The target is a DUF3788 domain-containing protein from Eubacteriales, and the sequence shown may be one domain of a larger chain. Its binding site combines a patch of strands bearing aromatic and methionine side chains with loops that offer both nonpolar surface and exposed backbone.

Target sequence: METWSQLDPSAAPDLETCEAYVDNPFWGELRTYLERAYDTAPVWEYSRCVPTGWNIKYRKGGRGLCTLYPMRGYFTALVVIGRRERPGADLLLPMLSEGTRRLWQDTREGMGQKWLMVDVADRESLEDVKRLIALRRAPVRY

Starting nanobody (VHH) sequence: QVQLVESGGGLVQVGGSLRLSCVVSGSLRYYLFMGWYRQAPGKRREMVADINFDGGAEYAGSVKGRFTISRDNAKKTSYLQMNNVKPEDTGVYYCRLPSTGDYWGQGTQVTVSS

Computed backbone of the complex, before any changes:
Amino acid sequence: METWSQLDPSAAPDLETCEAYVDNPFWGELRTYLERAYDTAPVWEYSRCVPTGWNIKYRKGGRGLCTLYPMRGYFTALVVIGRRERPGADLLLPMLSEGTRRLWQDTREGMGQKWLMVDVADRESLEDVKRLIALRRAPVRY
Amino acid sequence: QVQLVESGGGLVQVGGSLRLSCVVSGSLRYYLFMGWYRQAPGKRREMVADINFDGGAEYAGSVKGRFTISRDNAKKTSYLQMNNVKPEDTGVYYCRLPSTGDYWGQGTQVTVSS
């Protein structure tokens, strides 16, 4: 397959194939963290929206934690910051990296929510994503 | 460059129906929310309906039960189905796409006649 978006919507790829496509050590690191810290497992979903293709959702206790979109050489993490998460997000913002603060400023609200699409390609963005996810639900073990 | 183009506006009788369309063109990295807003003469622009990529929708109280927002993600198009229209629904209707920028269409006029 030449592009991720052209994969068969009826047959989810295995995690090994996805990891090889992303080719980024932070992909495995984040997944391992989420599965341990939240005692949860990924669920595959195919999106016909943009970004198109297979993505991985993490949920805990009926609440969405994030959605991970495979990209070549990096990945994008969607973290939703709604009305419930907003007070914690306001306190967290000064502690986030410059790149993530800029993303926050540039991301427009829809339906009273910020749907943050964080490109994860370095340690800073990875740690920021973990902090943002914690606003959705506190980790159990980390 | 991202552009939003509304169509489907016009004259409609009280109690009638009208369907508005908004087509998004250009390169978008993310296509998560779409919305419809309206502006009556002498009034501020107000939200009518919003929809996320999953189809979850919110409505202004004045249109709830009468209007339905929907989207066709493959066509990058949102729709506003207006049923049982009232004179107070008269105005210019704008589609909106909040993203890393805030994109608006040019507007389409809806006029409800008795």

Residues are numbered sequentially along each chain, not by an antibody scheme. In the starting model, the nanobody's CDR1 lies across target Val50, Pro51, Trp115 and Met117, CDR2 meets Cys49, Met111 and Trp115, and CDR3 runs alongside Arg108. All structures are modelled, and every verdict on binding is a prediction from the scored interface, not a measurement. Each variant is made from the running best, initially the starting design, and compared with it.

The replacement Tyr30Val, in CDR1, greatly reduces predicted binding. The tyrosine ring rests against target Pro51 and Met117, whereas the valine variant cannot be placed reliably on the target. A short, branched side chain probably fails to span the surface that the ring covers.

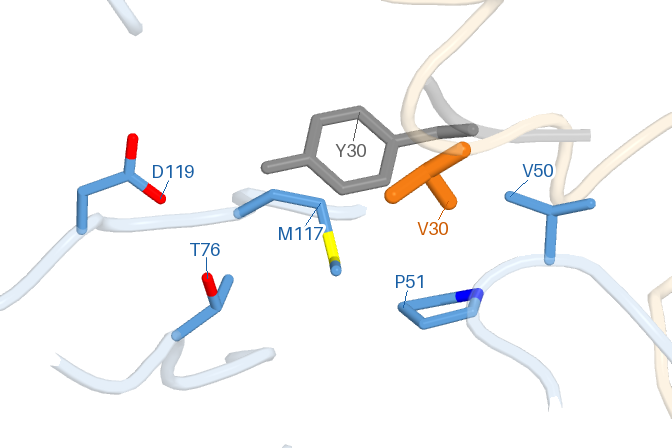
Tyr30Val beside target Val50, Pro51, Thr76, Met117 and Asp119, with the old side chain in gray, the new one in orange and target residues in blue. Dashes in these pictures mark polar contacts in a single prediction; the text goes by what most predictions agree on, which may be fewer bonds.

With Gly56Ser in CDR2, the design ranks far lower. The glycine only grazes target Met111, yet serine leaves the model without a dependable binding mode. So slight a contact does not explain the loss; the loop may need a backbone conformation that glycine adopts more easily.

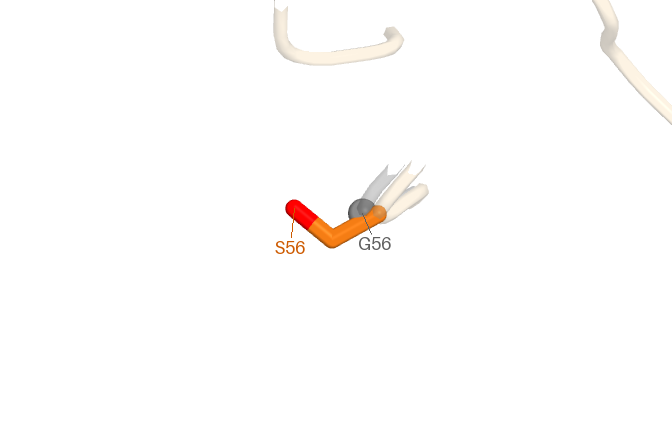
Gly56Ser superimposed on the earlier design's pose, with no target residue near enough to be drawn.

Tyr30His makes the modelled interaction much weaker. No convincing complex forms to preserve the packing against target Pro51 and Met117. Histidine is aromatic but smaller and more polar, which, taken with the valine result, suggests that this patch favors a large, mostly nonpolar ring.

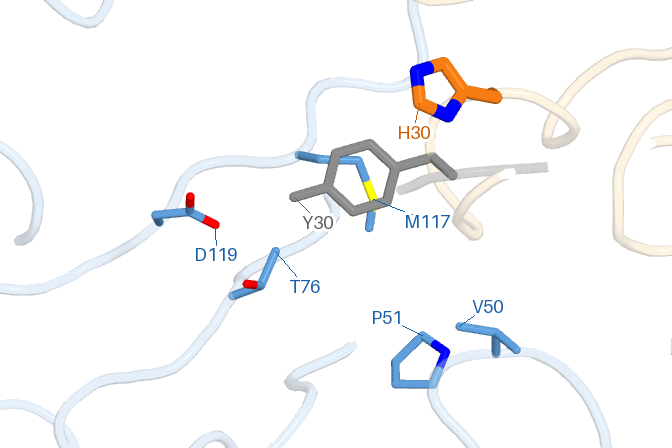
Tyr30His with target Val50, Pro51, Thr76, Met117 and Asp119.

The CDR3 variant Ser99Pro is far inferior by the score. Ser99 forms a main-chain hydrogen bond with the backbone of target Arg108, and with proline the nanobody's placement becomes uncertain. Proline lacks an amide hydrogen and restricts backbone geometry, either of which could spoil this pairing.

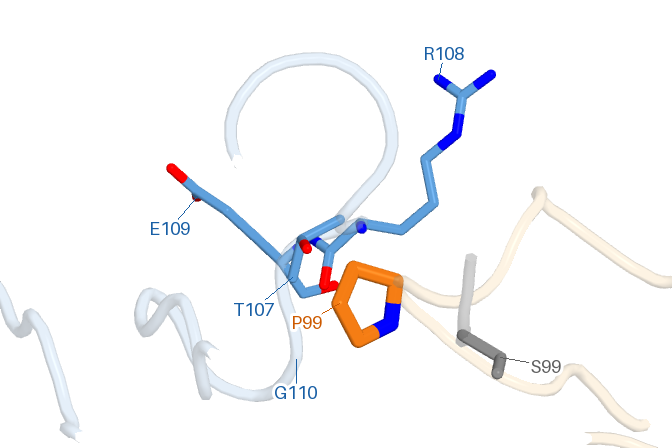
Ser99Pro overlaid on the earlier pose, beside target Thr107, Arg108, Glu109 and Gly110.

Predicted binding falls sharply with Arg96Met, also in CDR3. The arginine makes only marginal contact with target Glu109, but the methionine variant has no well-defined docking position. Losing a positive charge near the glutamate may matter, as may a change in the support of the binder's own loop.

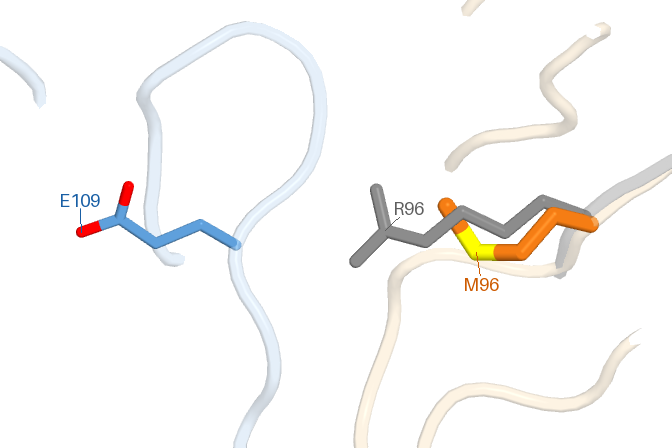
Arg96Met overlaid on the earlier pose, beside target Glu109.

A variant combining Leu28Ile, Asp50Val, Pro98Asn and Asp102Trp ranks far below the running best. Beforehand, binder Leu28 brushes target Val50, Asp50 lies against Met111, and Pro98 and Asp102 both lean on Arg108. Afterwards the complex is too uncertain for contacts to be assigned, and the loss cannot be traced to any one replacement.

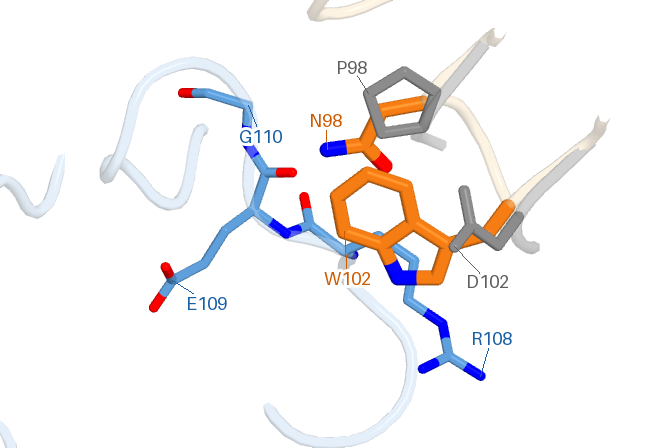
Asp102Trp and Pro98Asn overlaid on the earlier pose, with target Arg108, Glu109 and Gly110.

Pro98Ala improves predicted binding, and this variant becomes the running best. Where proline presses against target Arg108, alanine only lightly touches Arg108 and Glu109. The gains appear elsewhere, as binder Asp50 and Arg96 form hydrogen bonds to the backbone of target Met111 and Glu109, respectively. Removing the rigid ring plausibly lets the binder settle more closely against this target loop.

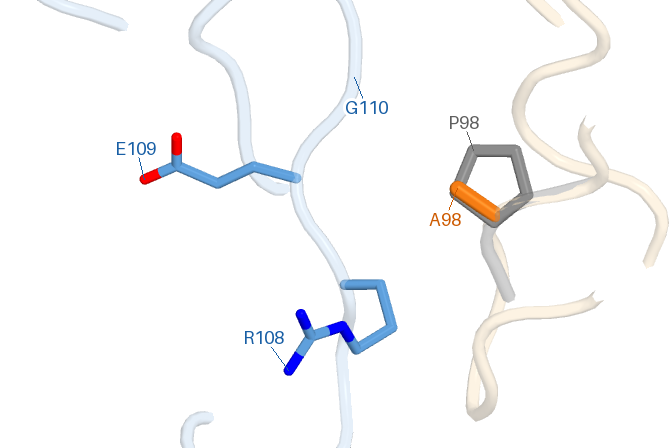
Pro98Ala with target Arg108, Glu109 and Gly110.

On this background, Asn52Ile in CDR2 weakens the modelled interaction. Asparagine contacts both Met111 and Trp115 of the target, while isoleucine keeps only Trp115. Although these neighbors are nonpolar, added hydrophobicity does not help, perhaps because the branched side chain fits the space less well.

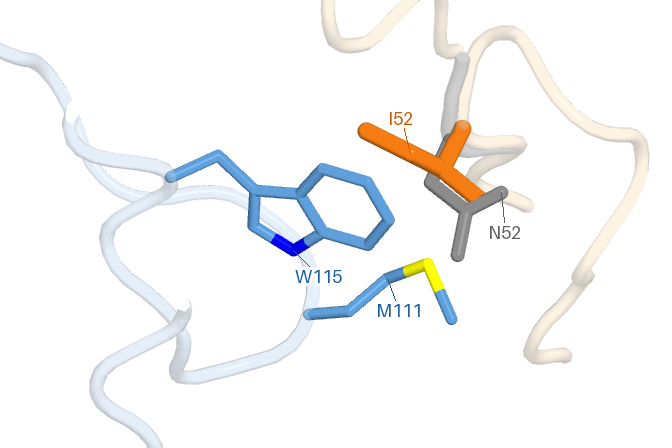
Asn52Ile with target Met111 and Trp115.

Together, Leu32Tyr, Phe33Thr, Glu58Ser and Thr100Val greatly reduce predicted binding. In the running best, binder Phe33 covers target Gly110, Met111 and Trp115, and Glu58 adjoins Met111. Binder Leu32 makes only glancing contact with Trp115 and Met117, as does Thr100 with Asp106. The variant yields no trustworthy bound arrangement. Loss of the phenylalanine ring is a plausible cause, but it is not tested alone.

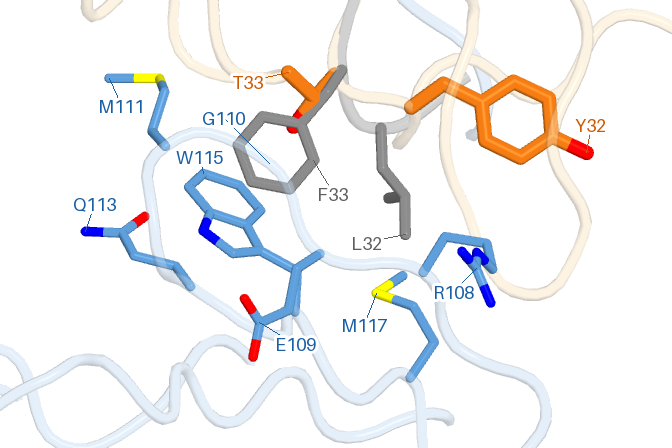
Phe33Thr and Leu32Tyr overlaid on the earlier pose, with target residues including Gly110, Met111, Trp115 and Met117.

Arg29Ser, in CDR1, is much inferior by the score. Arginine forms a salt bridge with target Asp119 and a hydrogen bond to Tyr74, and without it the model finds no reliable orientation. Serine presumably lacks both the reach and the charge that this polar part of the site requires.

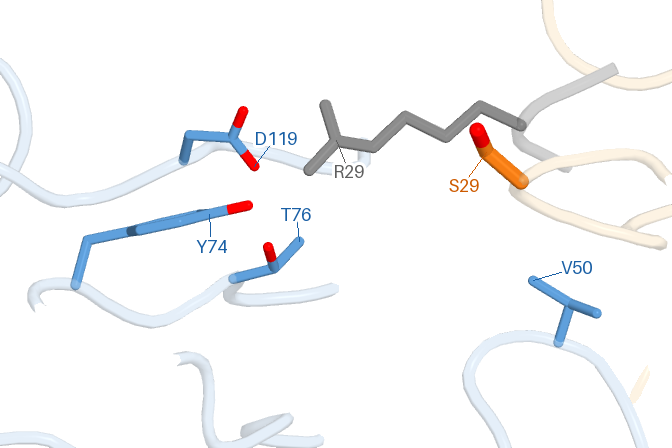
Arg29Ser with target Val50, Tyr74, Thr76 and Asp119.

The modelled interaction becomes far weaker with Arg96Pro. The arginine now donates a hydrogen bond to the backbone of target Glu109, whereas the proline variant cannot be docked with confidence. Proline has no equivalent donor and may also distort the base of CDR3.

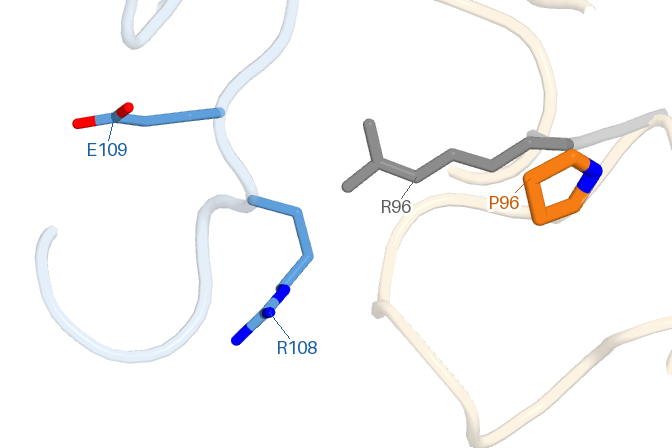
Arg96Pro overlaid on the earlier pose, with target Arg108 and Glu109.

A variant combining Leu28Ile, Tyr31Leu, Thr100Ile and Asp102Glu ranks higher, and all four replacements are carried forward. In CDR1, Tyr31 has no consistent target contact in the Pro98Ala background, but leucine nestles against target Cys49 and Val50 and forms a main-chain hydrogen bond with the Val50 backbone. Position 28 goes from no stable contact to a light touch on Val50.

In CDR3, Ile100 exchanges the threonine's faint contact with target Asp106 for packing against Leu103 in a helix, while Glu102 stays against Arg108 as the aspartate did. Elsewhere, binder Gly101 gains a backbone hydrogen bond with the main chain of target Asp106, and binder Phe53 reaches Ser47. Aliphatic side chains meeting nonpolar partners, with backbone pairing nearby, offer a reasonable explanation, although the individual contributions cannot be separated.

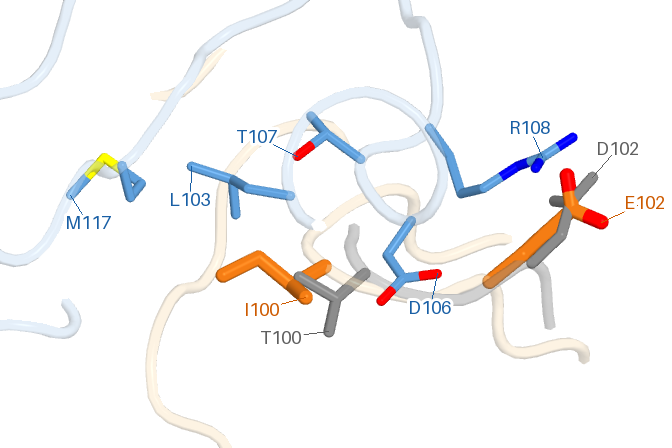
Thr100Ile and Asp102Glu with target Leu103, Asp106, Thr107, Arg108 and Met117.

Asp50Glu, in CDR2, leaves predicted binding essentially unchanged, so aspartate is retained. Either acid lies against target Met111 and hydrogen-bonds to its backbone. The extra methylene appears to be tolerated, and a new contact between binder Phe53 and target Val50 brings no evident advantage.

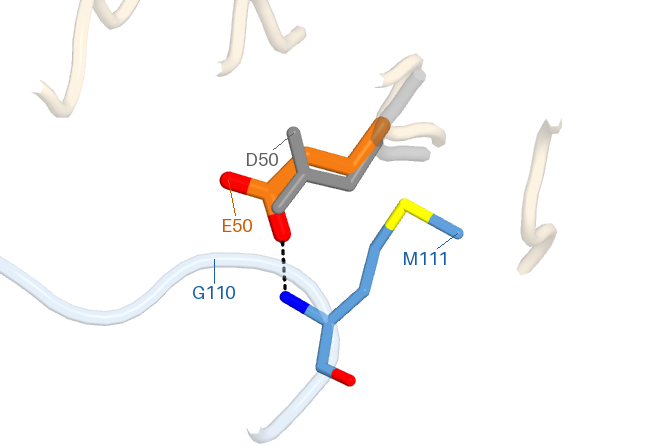
Asp50Glu with target Gly110 and Met111.

With Arg96Gln, the design ranks far lower. Glutamine loses the hydrogen bond to the backbone of target Glu109 and finds no lasting contact in its place, while binder Phe53 parts from target Ser47. Methionine, proline and glutamine all fare poorly here, which points to a need for arginine's length and charge. The hydrogen bond is unlikely to be the whole reason, since methionine is unfavorable in a design that lacks it.

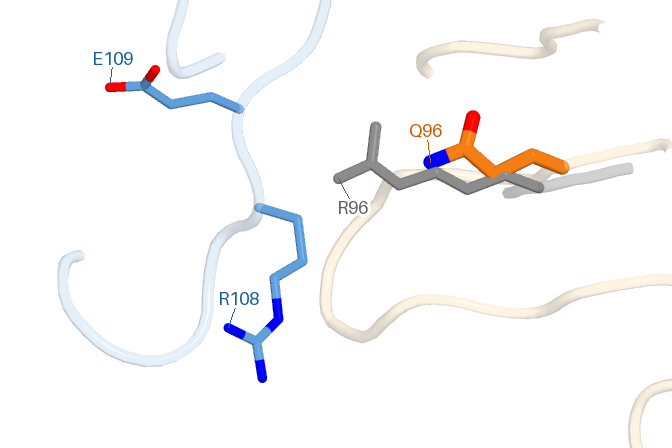
Arg96Gln with target Arg108 and Glu109.

The CDR2 replacement Phe53Thr is superior by the score and joins the running best. Phenylalanine touches target Ser47, Cys49 and Trp115, whereas threonine retains only Trp115. However, binder Tyr30 now packs against target Thr76 and forms hydrogen bonds to Thr76 and Asp119. The smaller residue may allow CDR1 to seat better on the strands, so that giving up local packing benefits the interface as a whole.

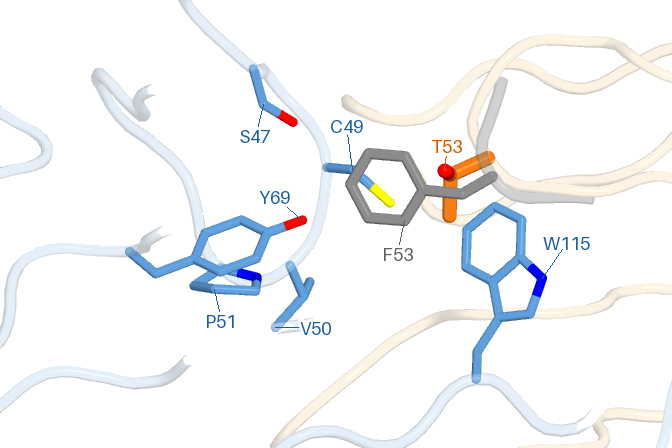
Phe53Thr with target Ser47, Cys49, Val50, Pro51, Tyr69 and Trp115.

At the neighboring position, Asn52Phe greatly reduces predicted binding. Phenylalanine contacts target Trp115, as asparagine does, but binder Leu32 and Thr53 both lose their hold on that tryptophan, and framework Ala74 separates from target Arg48. The ring probably crowds out its neighbors. Alongside the isoleucine result, this suggests that position 52 suits a compact, polar side chain.

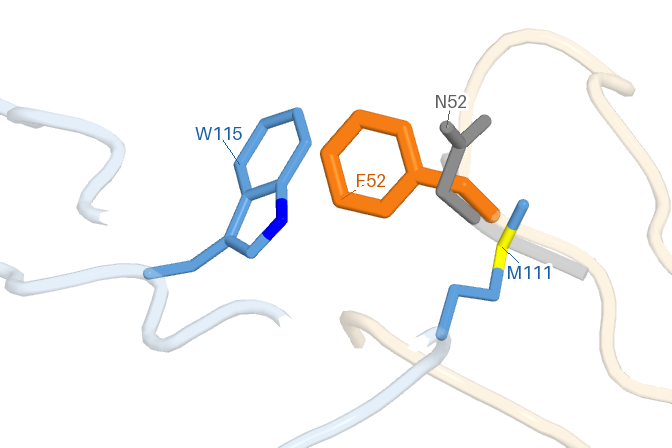
Asn52Phe with target Met111 and Trp115.

The best design overall is the Phe53Thr variant, which also carries Leu28Ile, Tyr31Leu, Pro98Ala, Thr100Ile and Asp102Glu. It ranks far above the starting nanobody, and its interface is predicted with confidence.

Final sequence: QVQLVESGGGLVQVGGSLRLSCVVSGSIRYLLFMGWYRQAPGKRREMVADINTDGGAEYAGSVKGRFTISRDNAKKTSYLQMNNVKPEDTGVYYCRLASIGEYWGQGTQVTVSS

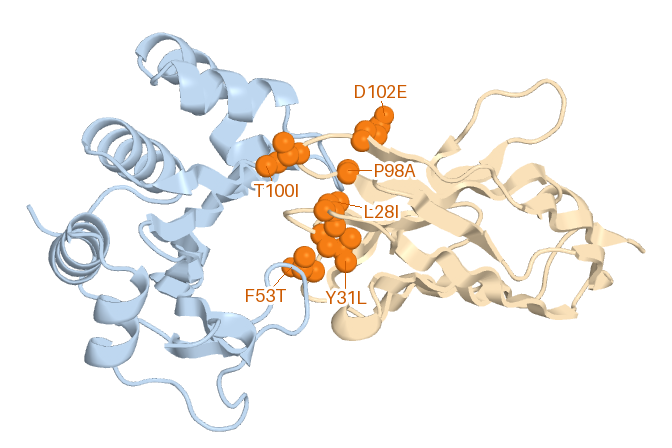
The whole final complex, with the target in pale blue, the binder in pale orange and side chains that differ from the start as orange spheres.

The predictions favor a binder that anchors CDR1 on the target's strands. This calls for a long, positive side chain at binder position 29, where arginine reaches target Tyr74 and Asp119, and for tyrosine at 30, which covers Pro51 and Met117 while hydrogen-bonding to Thr76 and Asp119. Binder Leu32 and Phe33 supply nonpolar packing around target Trp115, with compact, polar Asn52 and Thr53 beside them. Along the target segment from Asp106 to Met111, the models favor hydrogen bonds to the backbone, made by binder Arg96, either acid at 50, and the main chain of Ser99 and Gly101, with a small alanine at 98. Aliphatic residues at binder positions 31 and 100 suit target Val50 and Leu103, although their support comes from a combined variant. The predictions argue against proline at 96, 98 or 99, against large hydrophobic side chains at 52 or 53, and against giving up Gly56, the tyrosine at 30 or the arginines at 29 and 96.